Researcher: The target is a response regulator receiver protein from Cyanothece sp.

Target sequence: MKALIVDQCLLLGTLLSRDLQDLGIGAIAVDTIARAKTEILRSKPDVLITDLFFKDGDFLEFASYRELFPIILLTIHHDSIGSDELKKGVDTCLHKSVNPIPLLVVAEKLVERRRAATLCRPILSGKI

Starting minibinder sequence: MNEEREEILRLFDEQMEKLRKEYEAKRKKSGDGKELKFYRKEFRKQIALMFSRVFRFLEEVEQ

The predicted pose of the binder on its target:
């Protein structure tokens, strides 16, 4: 599994990517929407972990990518975010203080849910 | 190892300076004591998280 971390605070994003790598997960941290979009084109992640705001926009810039992979919002503003906004842009929201293991559990569950849904769709090719 | 430690400490310094500037900007614009109290609380949360994660990292790499 590969995670793309998009965190306005590159320090925290880098430390989180290191923690996920130590848990055996591929992880890369970037600090802008533009850099995140470039990385998605280079190598599609299995999960996107995003901050709320960036110098070049906000997390809603990633909403269309929910067709390709789940999106987790990490923020210190967790208590200030309405549920309707979450439903439009992300799969779930966690407080940025979350420890890496609980975060990984949430990410794995979201990725597994998406893979199960994909396998249930009708396709022309045979499955074994 | 020394390269990773130096990179993390550099990022810490950069982010602390960024936060200081953002706080000063909000302080100058705030005309409401309630609003400034909110920004101070958010600023403290961000700093506490940064310190906690950096010290955890330093303990790990210095052992």
């Amino acid at each position: 599994m590969k995670a793309l971390i998009v965190d306005q605070c590159l320090l925290l994003g880098t430390l989180l990517s290191r923690d996920l790598q130590d848990l055996g997960i591929g992880a890369i941290a970037v600090d802008t929407i533009a850099r995140a979009k470039t990385e998605i084109l280079r190598s599609k992640p299995d999960v996107l972990i995003t901050d709320l705001f960036f110098k070049d926009g906000d997390f809603l810039e990633f909403a269309s990518y929910r067709e390709l992979f789940p999106i987790i919002l990490l923020t210190i503003h967790h208590d200030s975010i309405g549920s309707d906004e979450l439903k439009k842009g992300v799969d779930t929201c966690l407080h940025k203080s979350v420890n890496p293991i609980p975060l990984l559990v949430v990410a794995e569950k979201l990725v597994e849910r998406r893979r199960a849904a994909t396998l249930c769709r009708p396709i022309l090719s045979g499955k074994i | 190892m020394n390269e990773e430690r130096e990179e993390i400490l550099r990022l810490f310094d950069e982010q602390m300076e960024k936060l200081r500037k953002e706080y000063e900007a909000k302080r100058k614009k705030s005309g409401d004591g309630k609003e400034l109290k909110f920004y101070r609380k958010e600023f403290r949360k961000q700093i506490a998280l940064m310190f906690s994660r950096v010290f955890r990292f330093l303990e790990e790499v210095e052992q």

Modeller: All the structures and binding changes discussed here are computed by a model, and none is measured.

Researcher: What happens with L11E+E42K, in the binder's first and second helices respectively?

Modeller: The pair is predicted to destabilize the complex greatly, so the starting design stays as the reference, the best so far. Binder Leu11 lies against target Leu10, Leu11 and Thr14, while binder Glu42 hydrogen-bonds to target His77. With the replacements, the model cannot place the binder reliably. A charge among leucines and a reversed charge beside the histidine could each be responsible.

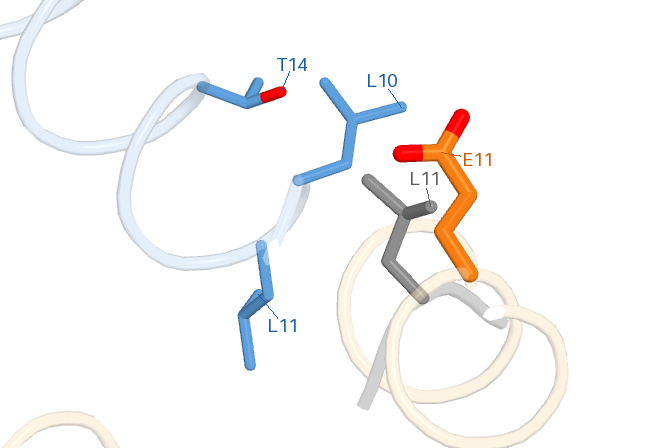
L11E beside target Leu10, Leu11 and Thr14, with the old side chain gray, the new one orange and target residues blue. Dashes in these pictures mark polar contacts in a single prediction; the description keeps to bonds found in a majority of the models.

Researcher: How does F12K+E60S fare?

Modeller: Computed binding goes down sharply. In the reference, binder Phe12 touches target Leu11, and binder Glu60 forms a salt bridge with target Arg18. The candidate has no dependable bound structure, so I can only infer harm from putting lysine at a nonpolar contact, removing the charge pair, or both.

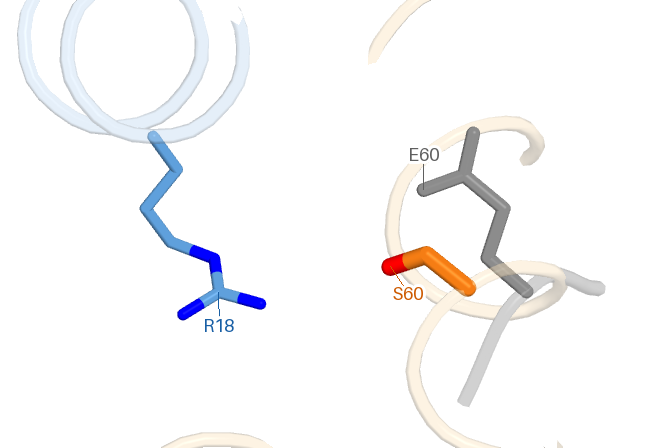
E60S with target Arg18.

Researcher: And R56K, in the second helix?

Modeller: Computed binding is essentially unchanged, and the reference stays. Binder Arg56 only grazes target Asn99 and Pro100, and lysine similarly grazes Asp19 and Pro100. Keeping a positive charge at this loosely engaged position seems to alter little.

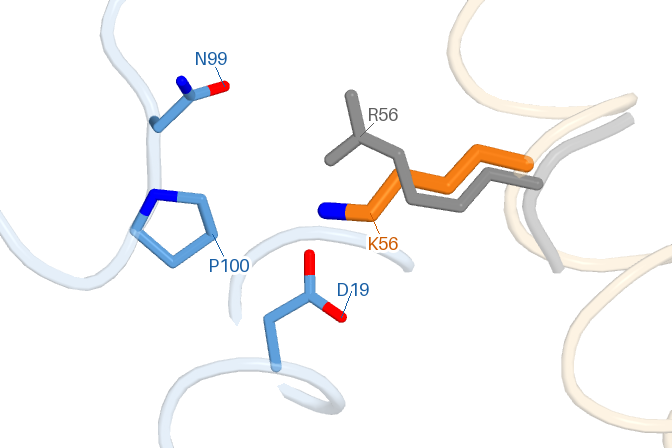
R56K with target Asp19, Asn99 and Pro100.

Researcher: What about L49W+M50Y, neighbours in that helix?

Modeller: This candidate is far less likely to bind, by the model. Binder Leu49 fits against target Leu12, Lys96 and Ser97, and binder Met50 against target Cys9, Leu11 and Leu12. No trustworthy arrangement emerges with the aromatic rings. They may be too bulky for these spaces, though their effects cannot be separated.

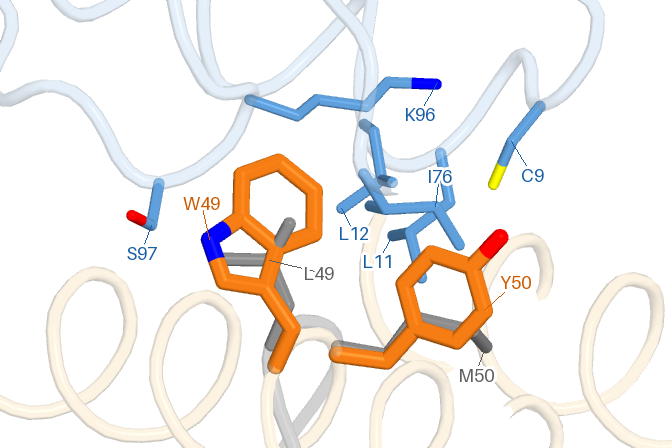
L49W+M50Y among target Cys9, Leu11, Leu12, Ile76, Lys96 and Ser97.

Researcher: K45S+R56A shortens two basic side chains in the second helix. What follows?

Modeller: The predicted stability of the complex holds about level, and the candidate is not adopted. Binder Lys45 gives up a faint contact with target Ile76, and binder Arg56 its light touch on target Asn99 and Pro100. Elsewhere, binder Lys18 gains a hydrogen bond to the backbone of target Gln8. Neither long side chain appears essential in this design.

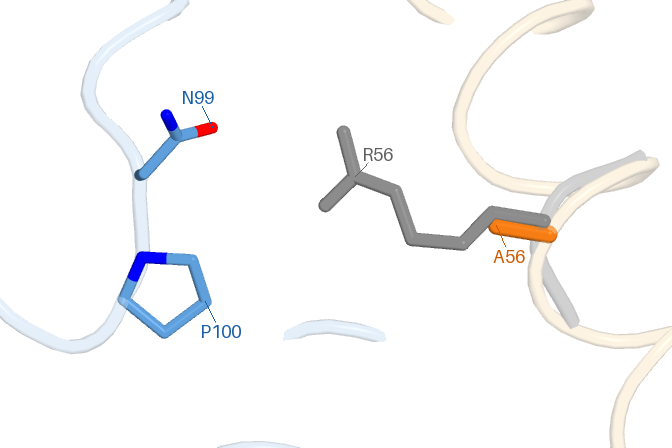
R56A with target Asn99 and Pro100.

Researcher: What does E42I+L49Y do?

Modeller: It is predicted to destabilize the complex. Binder Ile42 still touches target His77 but cannot hydrogen-bond to it. Binder Tyr49 keeps leucine's partners and adds a hydrogen bond to the backbone of target Lys96. Meanwhile, binder Arg53 trades its bonds to the backbone of target Ser97 and Val98 for contact with Leu15 and a salt bridge with Asp19. The gains apparently fail to cover the losses.

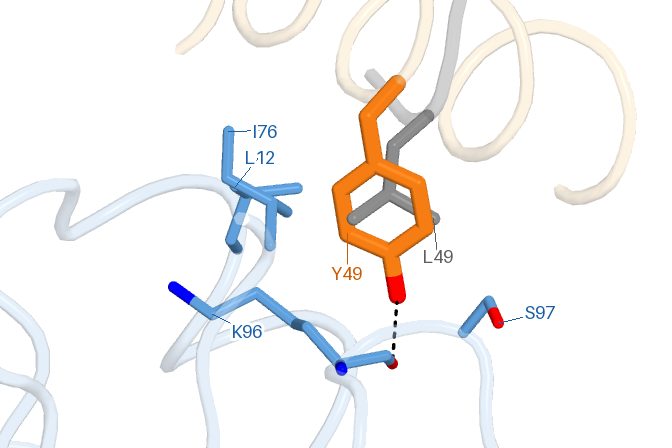
L49Y with target Leu12, Ile76, Lys96 and Ser97.

Researcher: And I8T+Q15L, both in the first helix?

Modeller: Computed binding falls steeply. Binder Ile8 normally rests on target Leu15, and binder Gln15 on target Cys9, but this candidate's placement is uncertain. Threonine offers less nonpolar surface, and leucine lacks glutamine's polar amide. Either difference might matter.

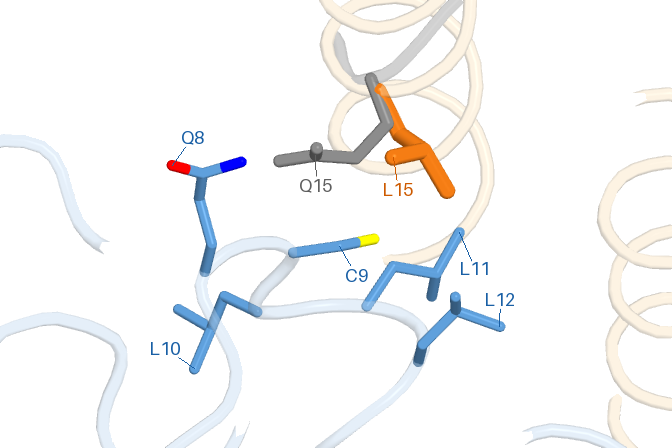
Q15L with target Gln8, Cys9, Leu10, Leu11 and Leu12.

Researcher: What comes of L49E alone?

Modeller: The design becomes much less likely to bind, by the model. Binder Glu49 still reaches target Leu12 and Ser97 but loses leucine's contact with Lys96. Binder Arg53 again leaves the backbone of target Ser97 and Val98 for Asp19. A carboxylate is costly to remove from water, which probably makes it a poor neighbour for target Leu12.

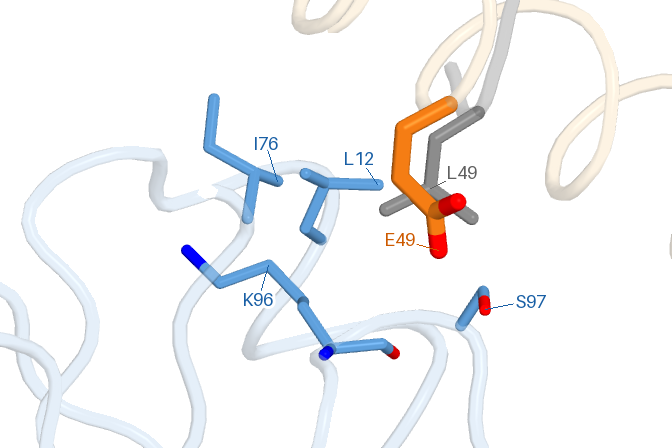
L49E with target Leu12, Ile76, Lys96 and Ser97.

Researcher: How about I8Q+L11I, in the first helix?

Modeller: These are predicted to destabilize the complex severely. The original binder residues cover target Leu10, Leu11, Thr14 and Leu15, and the model finds no convincing fit without them. Glutamine brings polarity to that largely nonpolar surface, while isoleucine branches closer to the backbone than leucine. Polarity, shape or both may be at fault.

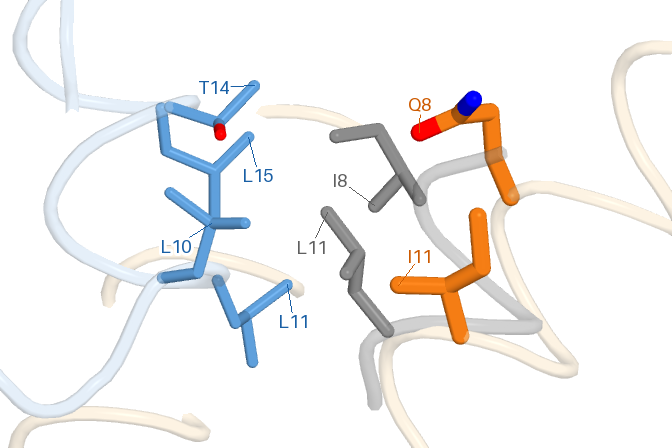
I8Q+L11I laid onto the earlier design's pose, with target Leu10, Leu11, Thr14 and Leu15.

Researcher: Q15N+R53A shortens a side chain in each helix. What is the result?

Modeller: Computed binding goes up, and this candidate becomes the reference. Binder Asn15 keeps glutamine's contact with target Cys9, adds Leu11 and hydrogen-bonds to the backbone of Leu10. Binder Ala53 only skims the target, giving up arginine's packing against Leu12 and its backbone bonds, but binder Arg56 now bonds to the backbone of target Val98. The benefit could come from either helix.

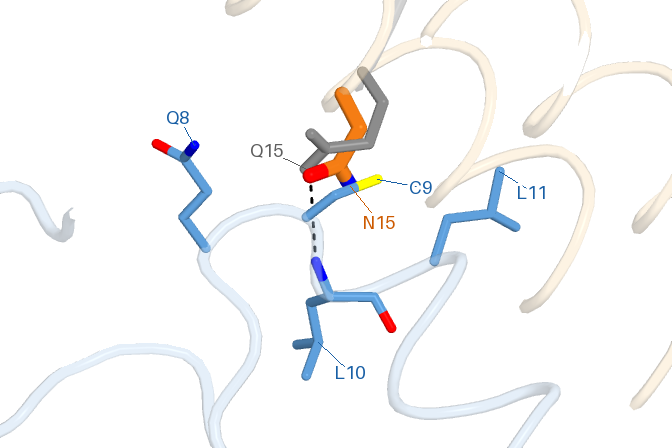
Q15N with target Gln8, Cys9, Leu10 and Leu11.

Researcher: On that reference, what does Q46M do in the second helix?

Modeller: It is predicted to stabilize the complex and is carried forward. Binder Gln46 only brushes target Cys9, Leu12 and Ile76, whereas methionine settles against Ile76. Binder Phe38 also comes to rest on target His77. A flexible, nonpolar side chain plausibly suits the isoleucine better than an amide does.

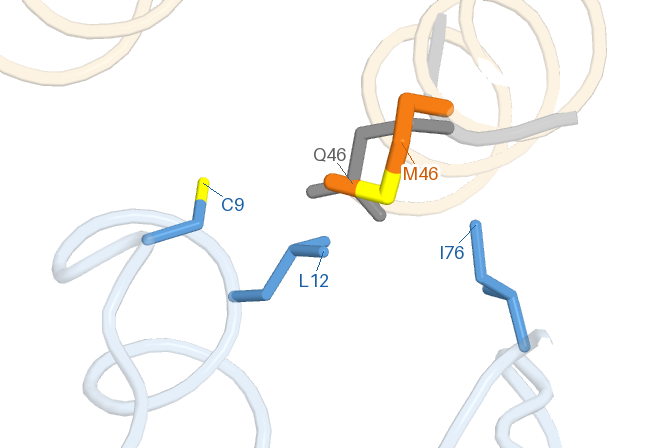
Q46M with target Cys9, Leu12 and Ile76.

Researcher: And N15Q+K45I, which restores the original glutamine?

Modeller: By the model, it is about as likely to bind as the reference, which stays. Binder Gln15 also bonds to the backbone of target Leu10, so that bond does not require asparagine. Binder Ile45 and Glu42 gain packing against target Ile76. However, binder Leu11 loses target Thr14, and binder Arg56 loses its bond to target Val98. These shifts may cancel.

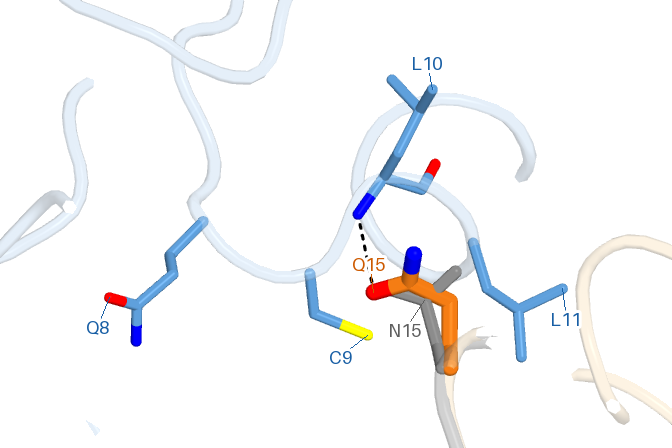
N15Q with target Gln8, Cys9, Leu10 and Leu11.

Researcher: What about E22M+V61E, one in each helix?

Modeller: Computed binding goes down. Binder position 22 hardly reaches target Gln8 with either side chain. Binder Val61 lightly touches target Arg18, yet glutamate there makes no lasting contact despite its complementary charge. The bond from binder Arg56 to target Val98 disappears too, but the previous candidate loses it without a net penalty, so the contacts leave this result largely unexplained.

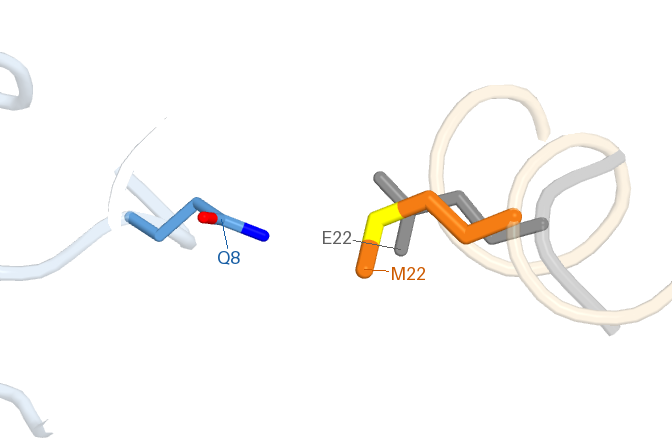
E22M with target Gln8.

Researcher: How does E42I behave on its own?

Modeller: It is predicted to destabilize the complex strongly. Binder Glu42 both lies against target His77 and hydrogen-bonds to it, and with isoleucine the model no longer settles on a bound arrangement. This replacement isolates the position and suggests that the histidine needs a polar partner, consistent with the earlier candidate containing Ile42.

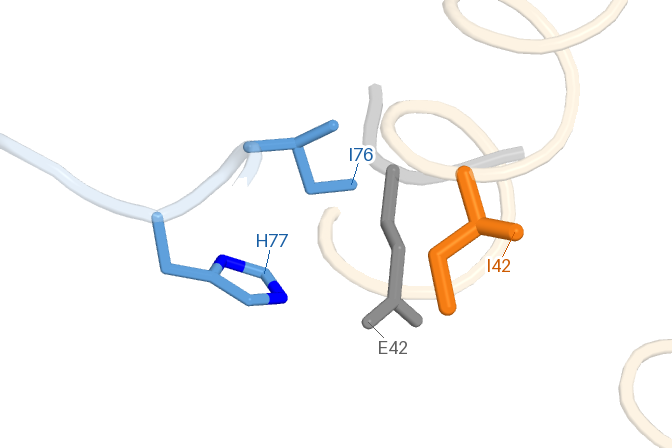
E42I laid onto the earlier design's pose, with target Ile76 and His77.

Researcher: What is predicted for N15V+M50I?

Modeller: That candidate is far less likely to bind, by the model. Binder Val15 keeps only target Cys9, losing Leu11 and the backbone bond to Leu10. Binder Ile50 keeps target Leu12 but loses Cys9 and Leu11. Binder Ile8 picks up target Leu11, while binder Phe38 leaves target His77. The new side chains, both branched near the backbone, seem to cover this patch less well.

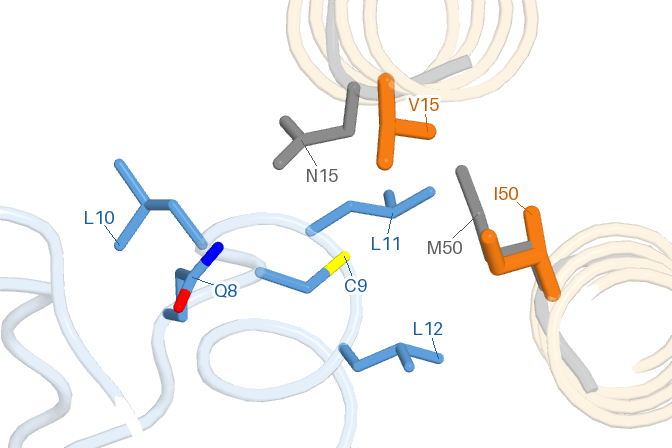
N15V+M50I with target Gln8, Cys9, Leu10, Leu11 and Leu12.

Researcher: And E60L, near the binder's C-terminus?

Modeller: Computed binding drops. Binder Glu60 pairs with target Arg18, although it also sits near the acidic Asp19 and Asp22. Leucine removes attraction and repulsion alike and merely grazes Asp19, while binder Arg56 loses its bond to target Val98. Such a charged patch probably offers little to a nonpolar side chain.

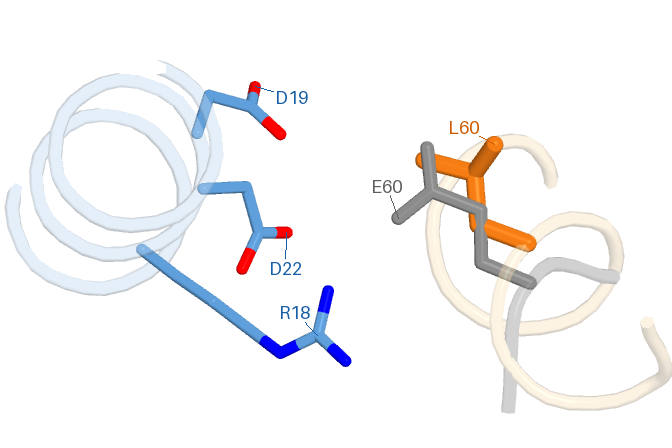
E60L with target Arg18, Asp19 and Asp22.

Researcher: What does F12V do in the first helix?

Modeller: It is predicted to destabilize the complex by a wide margin. Binder Val12 touches target Leu11 just as phenylalanine does, so the contact partners do not explain the loss. The larger ring may bury more surface or help hold the binder's helices together.

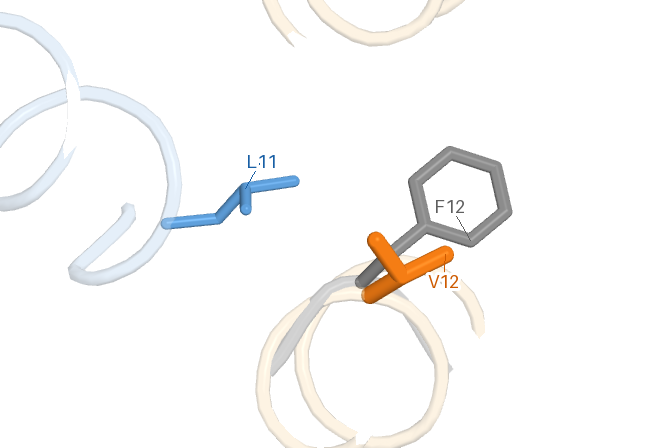
F12V with target Leu11.

Researcher: How does E22S+R56K fare?

Modeller: It is more likely to bind, by the model, and becomes the reference. Binder Ser22 drops glutamate's marginal contact with target Gln8. Binder Lys56 makes a salt bridge with target Asp19 and a hydrogen bond to the backbone of Val98, as arginine does by this stage. These contacts offer no clear cause. R56K alone is neutral in the starting design, but its surroundings differ here, so neither replacement can take the credit.

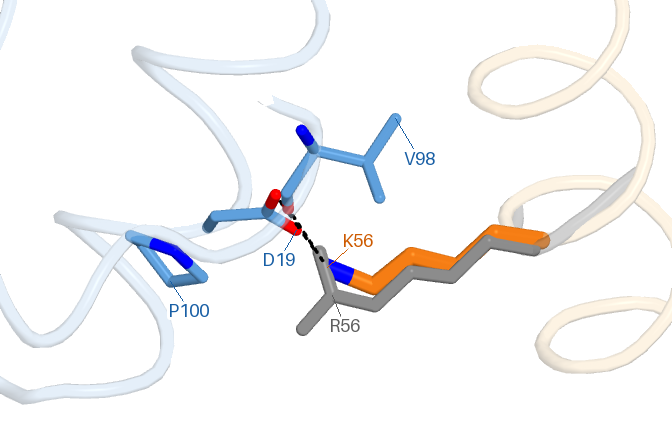
R56K with target Asp19, Val98 and Pro100.

Researcher: Which design is best overall?

Modeller: The one carrying Q15N+E22S+Q46M+R53A+R56K. Its computed binding is far above that of the starting design, and its interface is predicted with confidence.

Final sequence: MNEEREEILRLFDENMEKLRKSYEAKRKKSGDGKELKFYRKEFRKMIALMFSAVFKFLEEVEQ

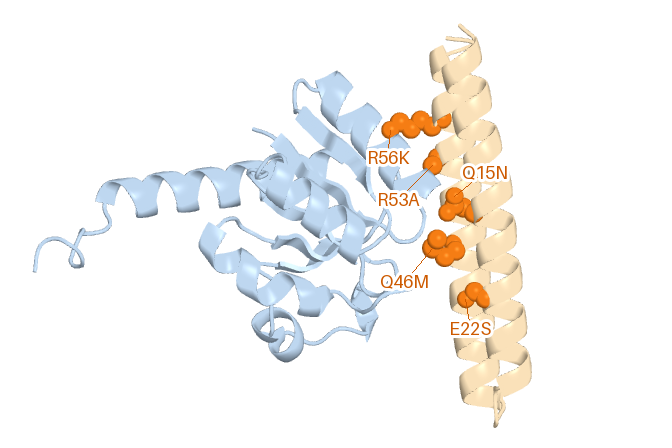
The whole final complex, with the target pale blue, the binder pale orange and side chains that differ from the start as orange spheres.

Researcher: What does this target want from a binder?

Modeller: The predictions favor nonpolar cover over target Leu10, Leu11, Leu12 and Leu15, supplied by binder Ile8, Leu11, Phe12, Leu49, Met50, Val54 and Phe57. Single replacements support a large ring at binder position 12 and an uncharged residue at 49. Evidence for positions 8, 11 and 50 comes from paired replacements, and for 54 and 57 from contacts alone. At the target loop bearing Ile76 and His77, the model favors binder Met46 against the isoleucine and a hydrogen-bonding Glu42 at the histidine, with Phe38 alongside.

Around that core, the favored contacts are polar. An amide at binder position 15 reaches the backbone of target Leu10, binder Lys56 meets target Asp19 and Val98, and binder Glu4 pairs with target Arg18. Glutamate is preferred to leucine at binder position 60, although its salt bridge is absent from the final prediction.

The predictions argue against valine at binder position 12, isoleucine at 42 and glutamate at 49. Less directly, they discourage polar replacements at 8, a charge at 11, and bulky aromatic rings at 49 and 50 together.